Designing a minibinder for the ATP synthase gamma chain

The target is the ATP synthase gamma chain from Lachnospiraceae: MANSKEIQERMNGIRDTLKITNAMYLISSSKLRKARKNQQLVEDYFQTICNTIGDILNHMPQMEHIYLESAGQEKKGRSRRAYIVITADKGLAGAYNLNVIKLAEQEIEKYPDAKLFVIGQIGKHYFEEKNIPIEEGFLYSSQNPSLQRARNITVEVLEQFHEGRIDEVFILYTKMKNALQSEAVMMQLLPLSREQFRKRGNESRHTESFFPDARSVFNQIAPITMHGIIFSAMTESWCAELNDRMTAMDGASKSAKEMIAALKLAYNRTRQYSITQEITEVSAGAKAQKKKKARRK

The starting minibinder is: SDDEERLRRQIRAMIREAERRVEDADLSEDKRRALRRFIEGIRELLPEATDEDGLELLRAAMRAFLRFLKTGDPIAKAALAFL

Structure prediction before any mutation:
Amino acid sequence: MANSKEIQERMNGIRDTLKITNAMYLISSSKLRKARKNQQLVEDYFQTICNTIGDILNHMPQMEHIYLESAGQEKKGRSRRAYIVITADKGLAGAYNLNVIKLAEQEIEKYPDAKLFVIGQIGKHYFEEKNIPIEEGFLYSSQNPSLQRARNITVEVLEQFHEGRIDEVFILYTKMKNALQSEAVMMQLLPLSREQFRKRGNESRHTESFFPDARSVFNQIAPITMHGIIFSAMTESWCAELNDRMTAMDGASKSAKEMIAALKLAYNRTRQYSITQEITEVSAGAKAQKKKKARRK
Amino acid sequence: SDDEERLRRQIRAMIREAERRVEDADLSEDKRRALRRFIEGIRELLPEATDEDGLELLRAAMRAFLRFLKTGDPIAKAALAFL
Repeated sequence: MANSKEIQERMNGIRDTLKITNAMYLISSSKLRKARKNQQLVEDYFQTICNTIGDILNHMPQMEHIYLESAGQEKKGRSRRAYIVITADKGLAGAYNLNVIKLAEQEIEKYPDAKLFVIGQIGKHYFEEKNIPIEEGFLYSSQNPSLQRARNITVEVLEQFHEGRIDEVFILYTKMKNALQSEAVMMQLLPLSREQFRKRGNESRHTESFFPDARSVFNQIAPITMHGIIFSAMTESWCAELNDRMTAMDGASKSAKEMIAALKLAYNRTRQYSITQEITEVSAGAKAQKKKKARRK
Repeated sequence: SDDEERLRRQIRAMIREAERRVEDADLSEDKRRALRRFIEGIRELLPEATDEDGLELLRAAMRAFLRFLKTGDPIAKAALAFL
């Protein structure tokens, strides 16, 4: 039976853990708010860029470009695929990393020669342990996404695309379905989907709005669109990761509170047992004295 | 207020002490990075704590963290792995 001091020391350790866990929750909550704010600050800008691509494609539906799927024909044969896989930097053993990693493994099973561009340490370590080839010089953190990091990633991937080493690029990332649920999803980055962007455009926009011409504008804004898509995917994944941390911290806090409650009960029982023991010893002593008096008689 | 500024000074001092202990401790680099992330998280929260209750929460967290660095409580260790 543990003594009351041992129980108290255990409770105090758990109380310290609860204080740390509460702070960790607030840290993740603060980072989540900042990530959402940064996303909102750039949302109108990227929407305008995407709408402009839509406008161009509606005015020039037959324009051919290396960043666009062919206007009249579906690509055939052996297409060299690349997957940008967004995972966490920290060893969460949760569904977050597992879900996006499983999605990547399914894609590699279909396309064994595909290139993997892995963001985040968890994915890198996982694929390395499984002897699945990844792009080794691709060293990017998944934490606190920035427009500059998204730009740097885009430049690196576009270099391989321009050199003819990849033909299609997909992003495997985690999307928030709502405040509580997320899912691993795949989105095509390259080629850009004519259908997806034409929905955003305005057919009546006058082509004289494109200085010096529509193709020149497309050349300038297409990389910016790709920066935006990558930034958005990284930010959604970061928000999902932060939500998972908050859920884990909340769970750990609940477990700590339950353990404290159980230990409080054990502490109170230990104190009552001590009081009961004293009463029993006094009663036994009184009984022994009464028996002693009876024998003298 | 004067009480709030006193709390901020105390928390900053605790942060500096925690940083010193983390760098001096015989730890794996992975664990050292996790502990640094917690300290940096508290540092980033400090300006957001706009009242005395928020500051007391951060101070309590730093006090508990400094005790953890001394004792190595297994439960706190498991929670910090989430960083």

All structures and binding effects here are predicted by computation, and none is measured.

With the starting sequence as the working design, how do the binder changes A64F and D73G affect the predicted favourability of binding? It drops sharply. A64, in the binder's third helix, rests against target D16, K19 and I20, while loop residue D73 only grazes target G13. The candidate has no reliable pose. A phenyl ring may be too large for the alanine's space, though glycine could also loosen the loop.

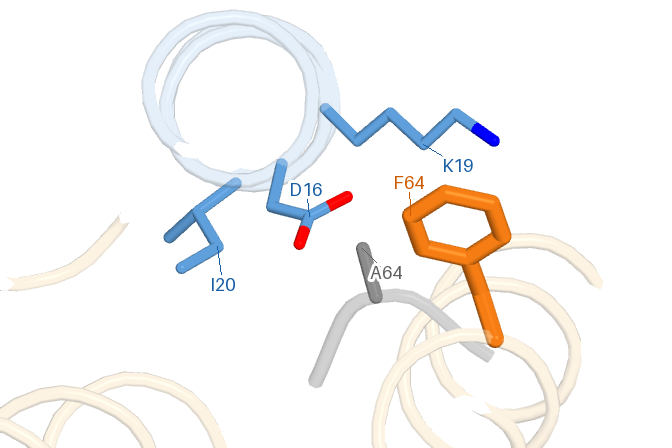
A64F beside target D16, K19 and I20, with the old side chain gray, the new one orange and target residues blue. Dashes in these pictures mark polar contacts in a single prediction; some don't hold up in repeat predictions, and the text doesn't count them.

If I42F and E48W were the only differences from the working design, would predicted binding stay the same? No, it would fall steeply. In the second helix, I42 sits on target I27, and E48 hydrogen-bonds to target S30 and forms salt bridges with R33 and K34. Tryptophan cannot supply that negative charge, and phenylalanine may crowd I27. Either could explain why no trustworthy pose emerges.

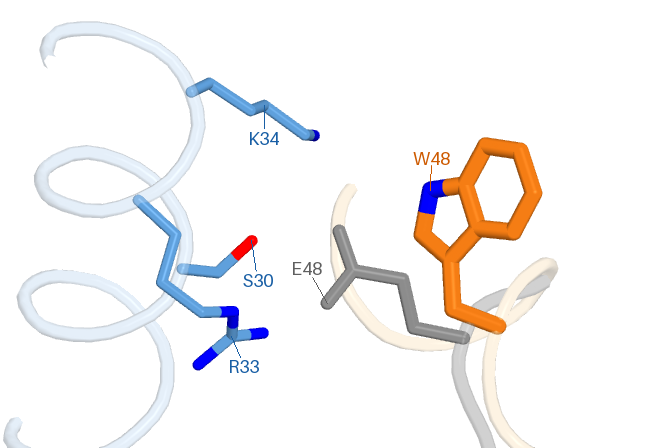
E48W near target S30, R33 and K34, with the candidate overlaid on the earlier pose.

Is the candidate with A79Y and L80W a worse predicted binder than the working design? Yes, it is worse. In the fourth helix, Y79 lies against target I20 and M24, making more contact than alanine did, but W80 gives up leucine's hold on I20. Binder I75 also loses target I14 and T17, and A76 loses its backbone hydrogen bond to T17. The larger rings seem to shift the helix.

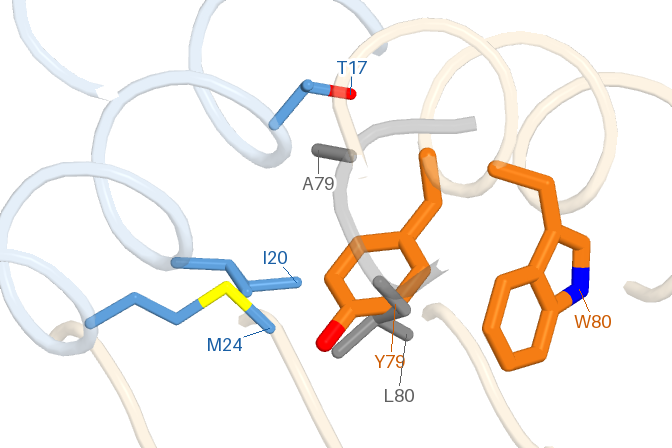
A79Y and L80W near target T17, I20 and M24, with the old binder overlaid on the new pose.

Would swapping the working design for the candidate with I42F and F82L improve predicted binding? No, it is a major setback, with no dependable pose. F82, late in the fourth helix, contacts target A248 and M249 and makes a backbone hydrogen bond to R245. Leucine could keep that bond but offers less surface. I42F has now appeared in two poor candidates, although never alone.

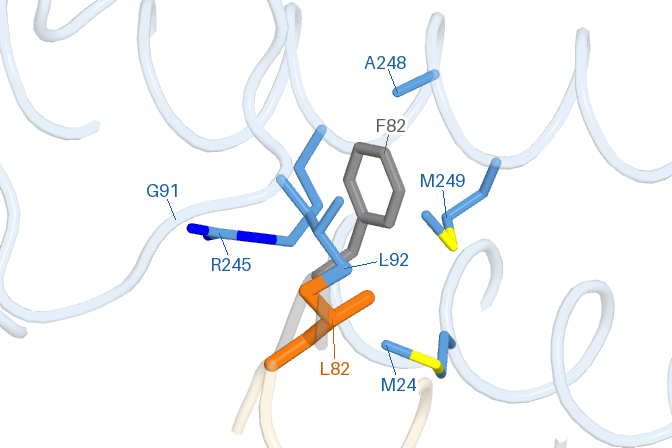
F82L among target M24, G91, L92, R245, A248 and M249.

Does the candidate with L45V and L83D retain, exceed or fall short of the working design's predicted binding? It exceeds it, and becomes the working design. In the second helix, V45 keeps leucine's contact with target I27 but drops L26. At the binder's tail, D83 gives up packing on target M24 and a backbone hydrogen bond to K90, and only brushes K90 and R245. Binder L57 gains target N22, while I75 loses I14 and A76 loses its bond to T17. These contacts do not readily explain the gain, though an acid may suit the nearby positive charges.

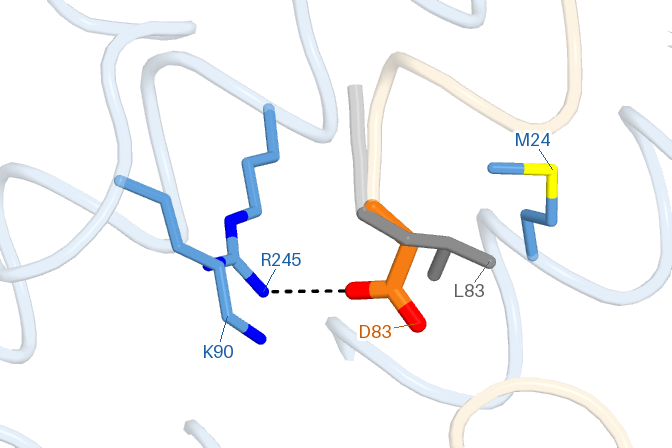
L83D near target M24, K90 and R245.

What do E44V and L58A do to the predicted favourability of binding? They lower it greatly, leaving the pose uncertain. Binder E44 only skims target K31 and K34, and L58 skims L26, so direct contacts explain little. The second helix may miss a negative charge near those lysines, or the third may need leucine to support the fold.

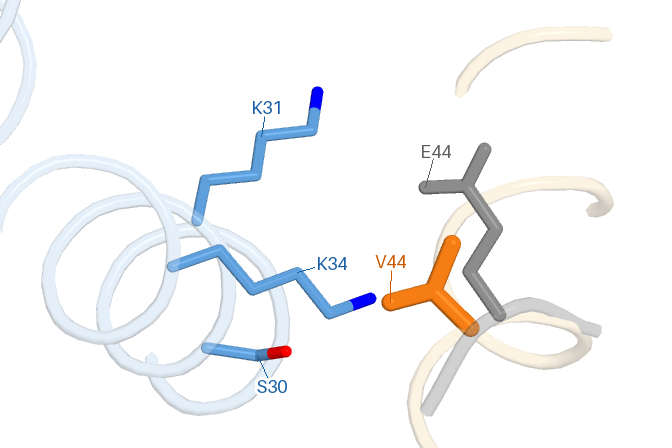
E44V near target S30, K31 and K34, with the candidate overlaid on the earlier pose.

With V45L and A76G as the only differences, would predicted binding hold steady? No, it would decrease greatly, and no convincing pose is found. V45 contacts target I27, while A76 has no steady target contact in this working design. The starting design accommodated L45, so suspicion leans toward glycine, whose flexibility may weaken the fourth helix.

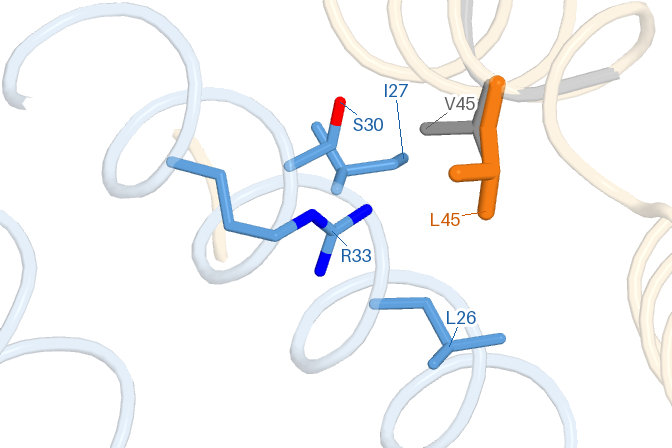
V45L near target L26, I27, S30 and R33, with the candidate overlaid on the earlier pose.

Is the candidate with L80Y and D83K expected to bind worse than the working design? Yes, far worse. L80 has no stable target contact here, and tyrosine adds only a glancing one with target L92. K83 grazes target G91 instead of K90 and R245. Repulsion from those two positive residues is plausible, but the tyrosine may share the blame.

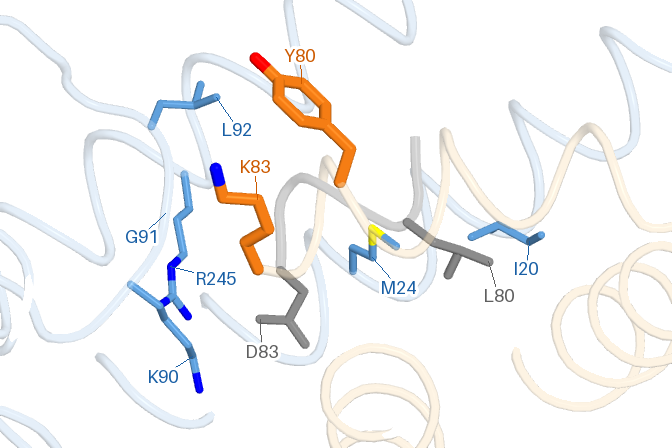
D83K and L80Y near target I20, M24, K90, G91, L92 and R245.

Would adopting L58Q and A79G improve on the working design's predicted binding? No, it is a large step back, without a reliable pose. L58 and A79 only lightly touch target L26 and M24, respectively. Damage to the binder's own structure seems likelier than lost contact, since glutamine removes a hydrophobic side chain and glycine tends to destabilize helices.

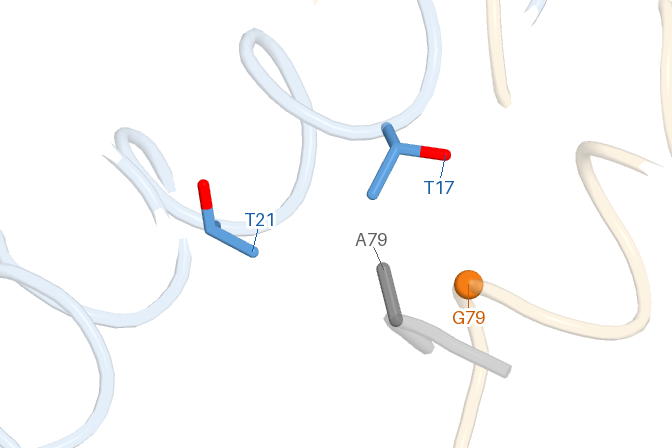
A79G near target T17 and T21.

Does the candidate with A61K and A76V match, beat or trail the working design in predicted binding? It trails far behind and cannot be placed with confidence. A61, in the third helix, just reaches target K19, I20 and A23. Lysine would put a long, positive side chain into that narrow space beside K19. Valine's branching may also strain the fourth helix.

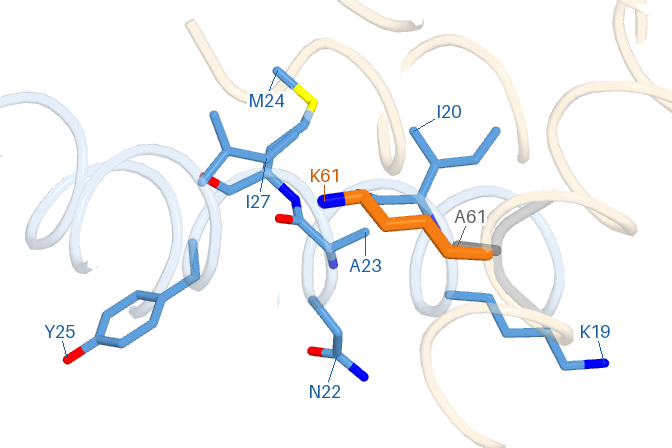
A61K near target K19, I20, N22, A23, M24, Y25 and I27, with the candidate overlaid on the earlier pose.

How is the computed favourability of binding affected by E48W and I75N? It goes down sharply, and the pose becomes unreliable. Tryptophan again removes the acid that pairs with target R33 and K34. In the fourth helix, polar asparagine replaces the isoleucine resting on target T17. Both candidates with W48 fare badly, but neither isolates its effect.

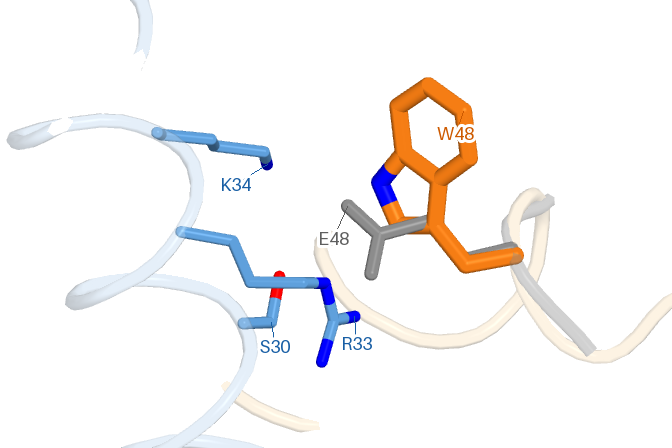
E48W beside target S30, R33 and K34, with the candidate overlaid on the earlier pose.

If only I42L and A61S were changed, would predicted binding remain the same? No, it would be much weaker, with no settled pose. Leucine alters the shape presented to target I27, and serine puts a hydroxyl near target I20 and A23, where it may lack a partner. Such modest changes suggest a closely fitted surface, though the cause is unclear.

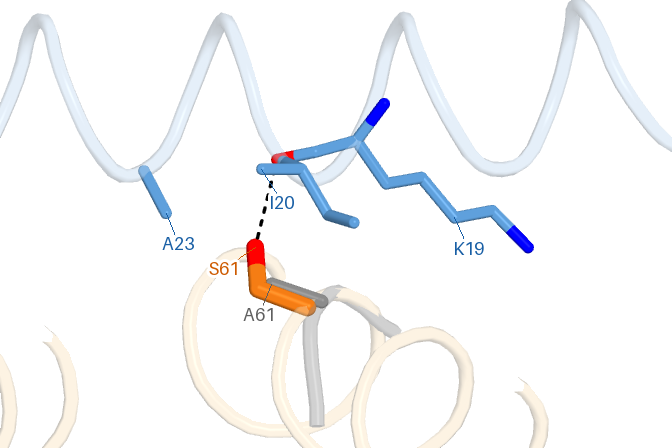
A61S near target K19, I20 and A23.

Is the candidate with L58Y and A64L worse at binding in the model? Yes, much worse, and it lacks a credible pose. Like phenylalanine, leucine may overfill the space that A64 occupies against target D16, K19 and I20. Tyrosine at 58, a position only marginally in contact with target L26, may disturb the binder's own packing.

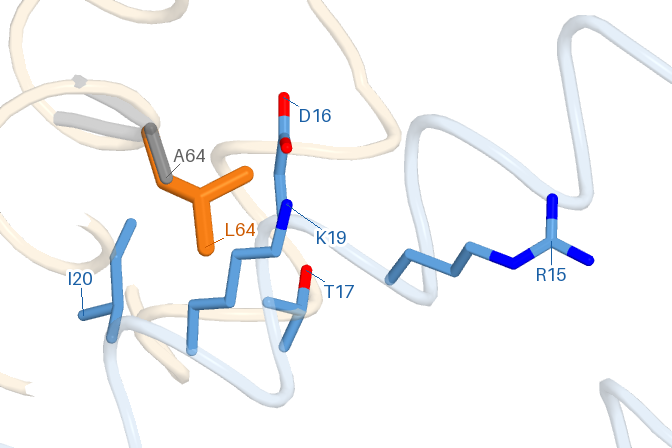
A64L near target R15, D16, T17, K19 and I20, with the candidate overlaid on the earlier pose.

Would moving to the candidate with D73N and D83M improve predicted binding? Yes, it is an improvement, and it becomes the working design. D73 had no lasting target contact, whereas N73 lies against target G13 and hydrogen-bonds to its backbone. Unlike aspartate, an amide can donate such a bond. M83 trades faint contacts with target K90 and R245 for hydrophobic packing on M24. Binder I75 regains target I14, and A76 recovers its backbone bond to T17. The fourth helix seems better secured at both ends, though the credit cannot be divided.

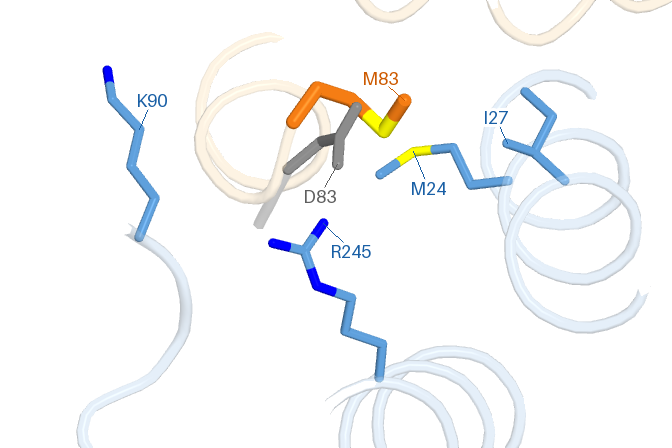
D83M near target M24, I27, K90 and R245.

Does the candidate with A64V and A76V keep, surpass or fall short of the working design's predicted binding? It falls short. V64 keeps alanine's contacts with target D16, K19 and I20. V76 meets D16 and I20 but loses the backbone bond to T17, and binder N73 lets go of target G13. Binder R67 also moves away from the like-charged target K19, which evidently does not compensate. The added bulk may push this end of the binder out of place.

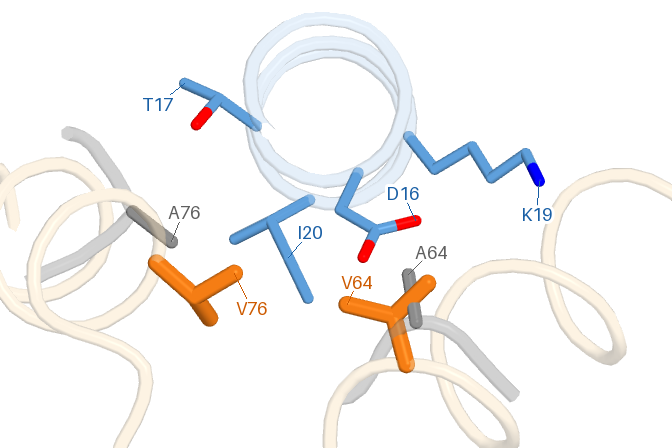
A64V and A76V near target D16, T17, K19 and I20.

How does the predicted favourability of binding respond to A61I and A76G? It declines steeply. I61 presses on target A23, which alanine only grazed, while G76 loses the bond to target T17. Binder F82 gains packing on target R245, but L57 loses N22 and A23, and A64 loses I20. Isoleucine may wedge the third helix away as glycine loosens the fourth.

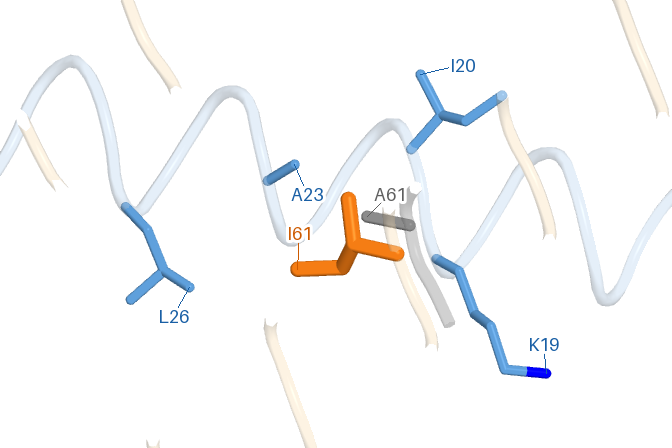
A61I near target K19, I20, A23 and L26.

The best design overall carries L45V, D73N and L83M, the last reached by way of aspartate. It is predicted to bind far better than the starting design, with a confidently modelled interface.

Its sequence is: SDDEERLRRQIRAMIREAERRVEDADLSEDKRRALRRFIEGIREVLPEATDEDGLELLRAAMRAFLRFLKTGNPIAKAALAFM

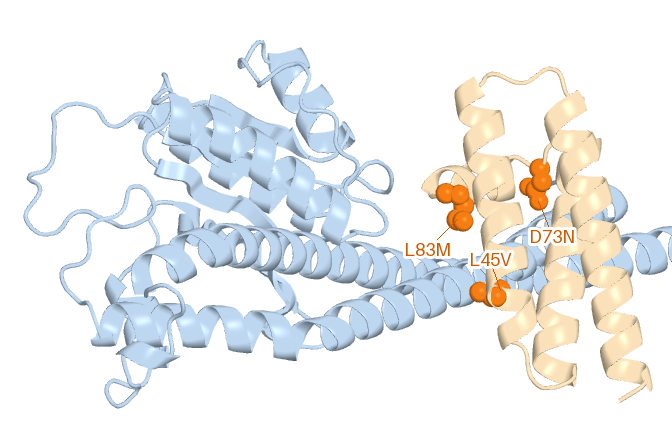
The final complex, with the target pale blue, the binder pale orange and side chains that differ from the start as orange spheres.

The predictions favor a close hydrophobic fit along the target helix bearing I20, A23, M24, L26 and I27, supplied by binder F38, I42, V45, L57, L80 and M83. Binder I75 covers target I14 and T17, while F82 contacts target L92 and makes a backbone bond to R245. Around this patch, they favor an acid at binder position 48 for target S30, R33 and K34, arginine at 67 for target D16, and an amide at 73 for the backbone of target G13.

They also favor keeping alanine at binder positions 61, 64, 76 and 79, along with E44 and L58. Features to avoid include extra bulk at those alanines, glycine in the fourth helix, aromatic rings at 42, 48 or 80, and a positive side chain at 83. Because every candidate pairs two changes, these preferences are inferences and not isolated effects.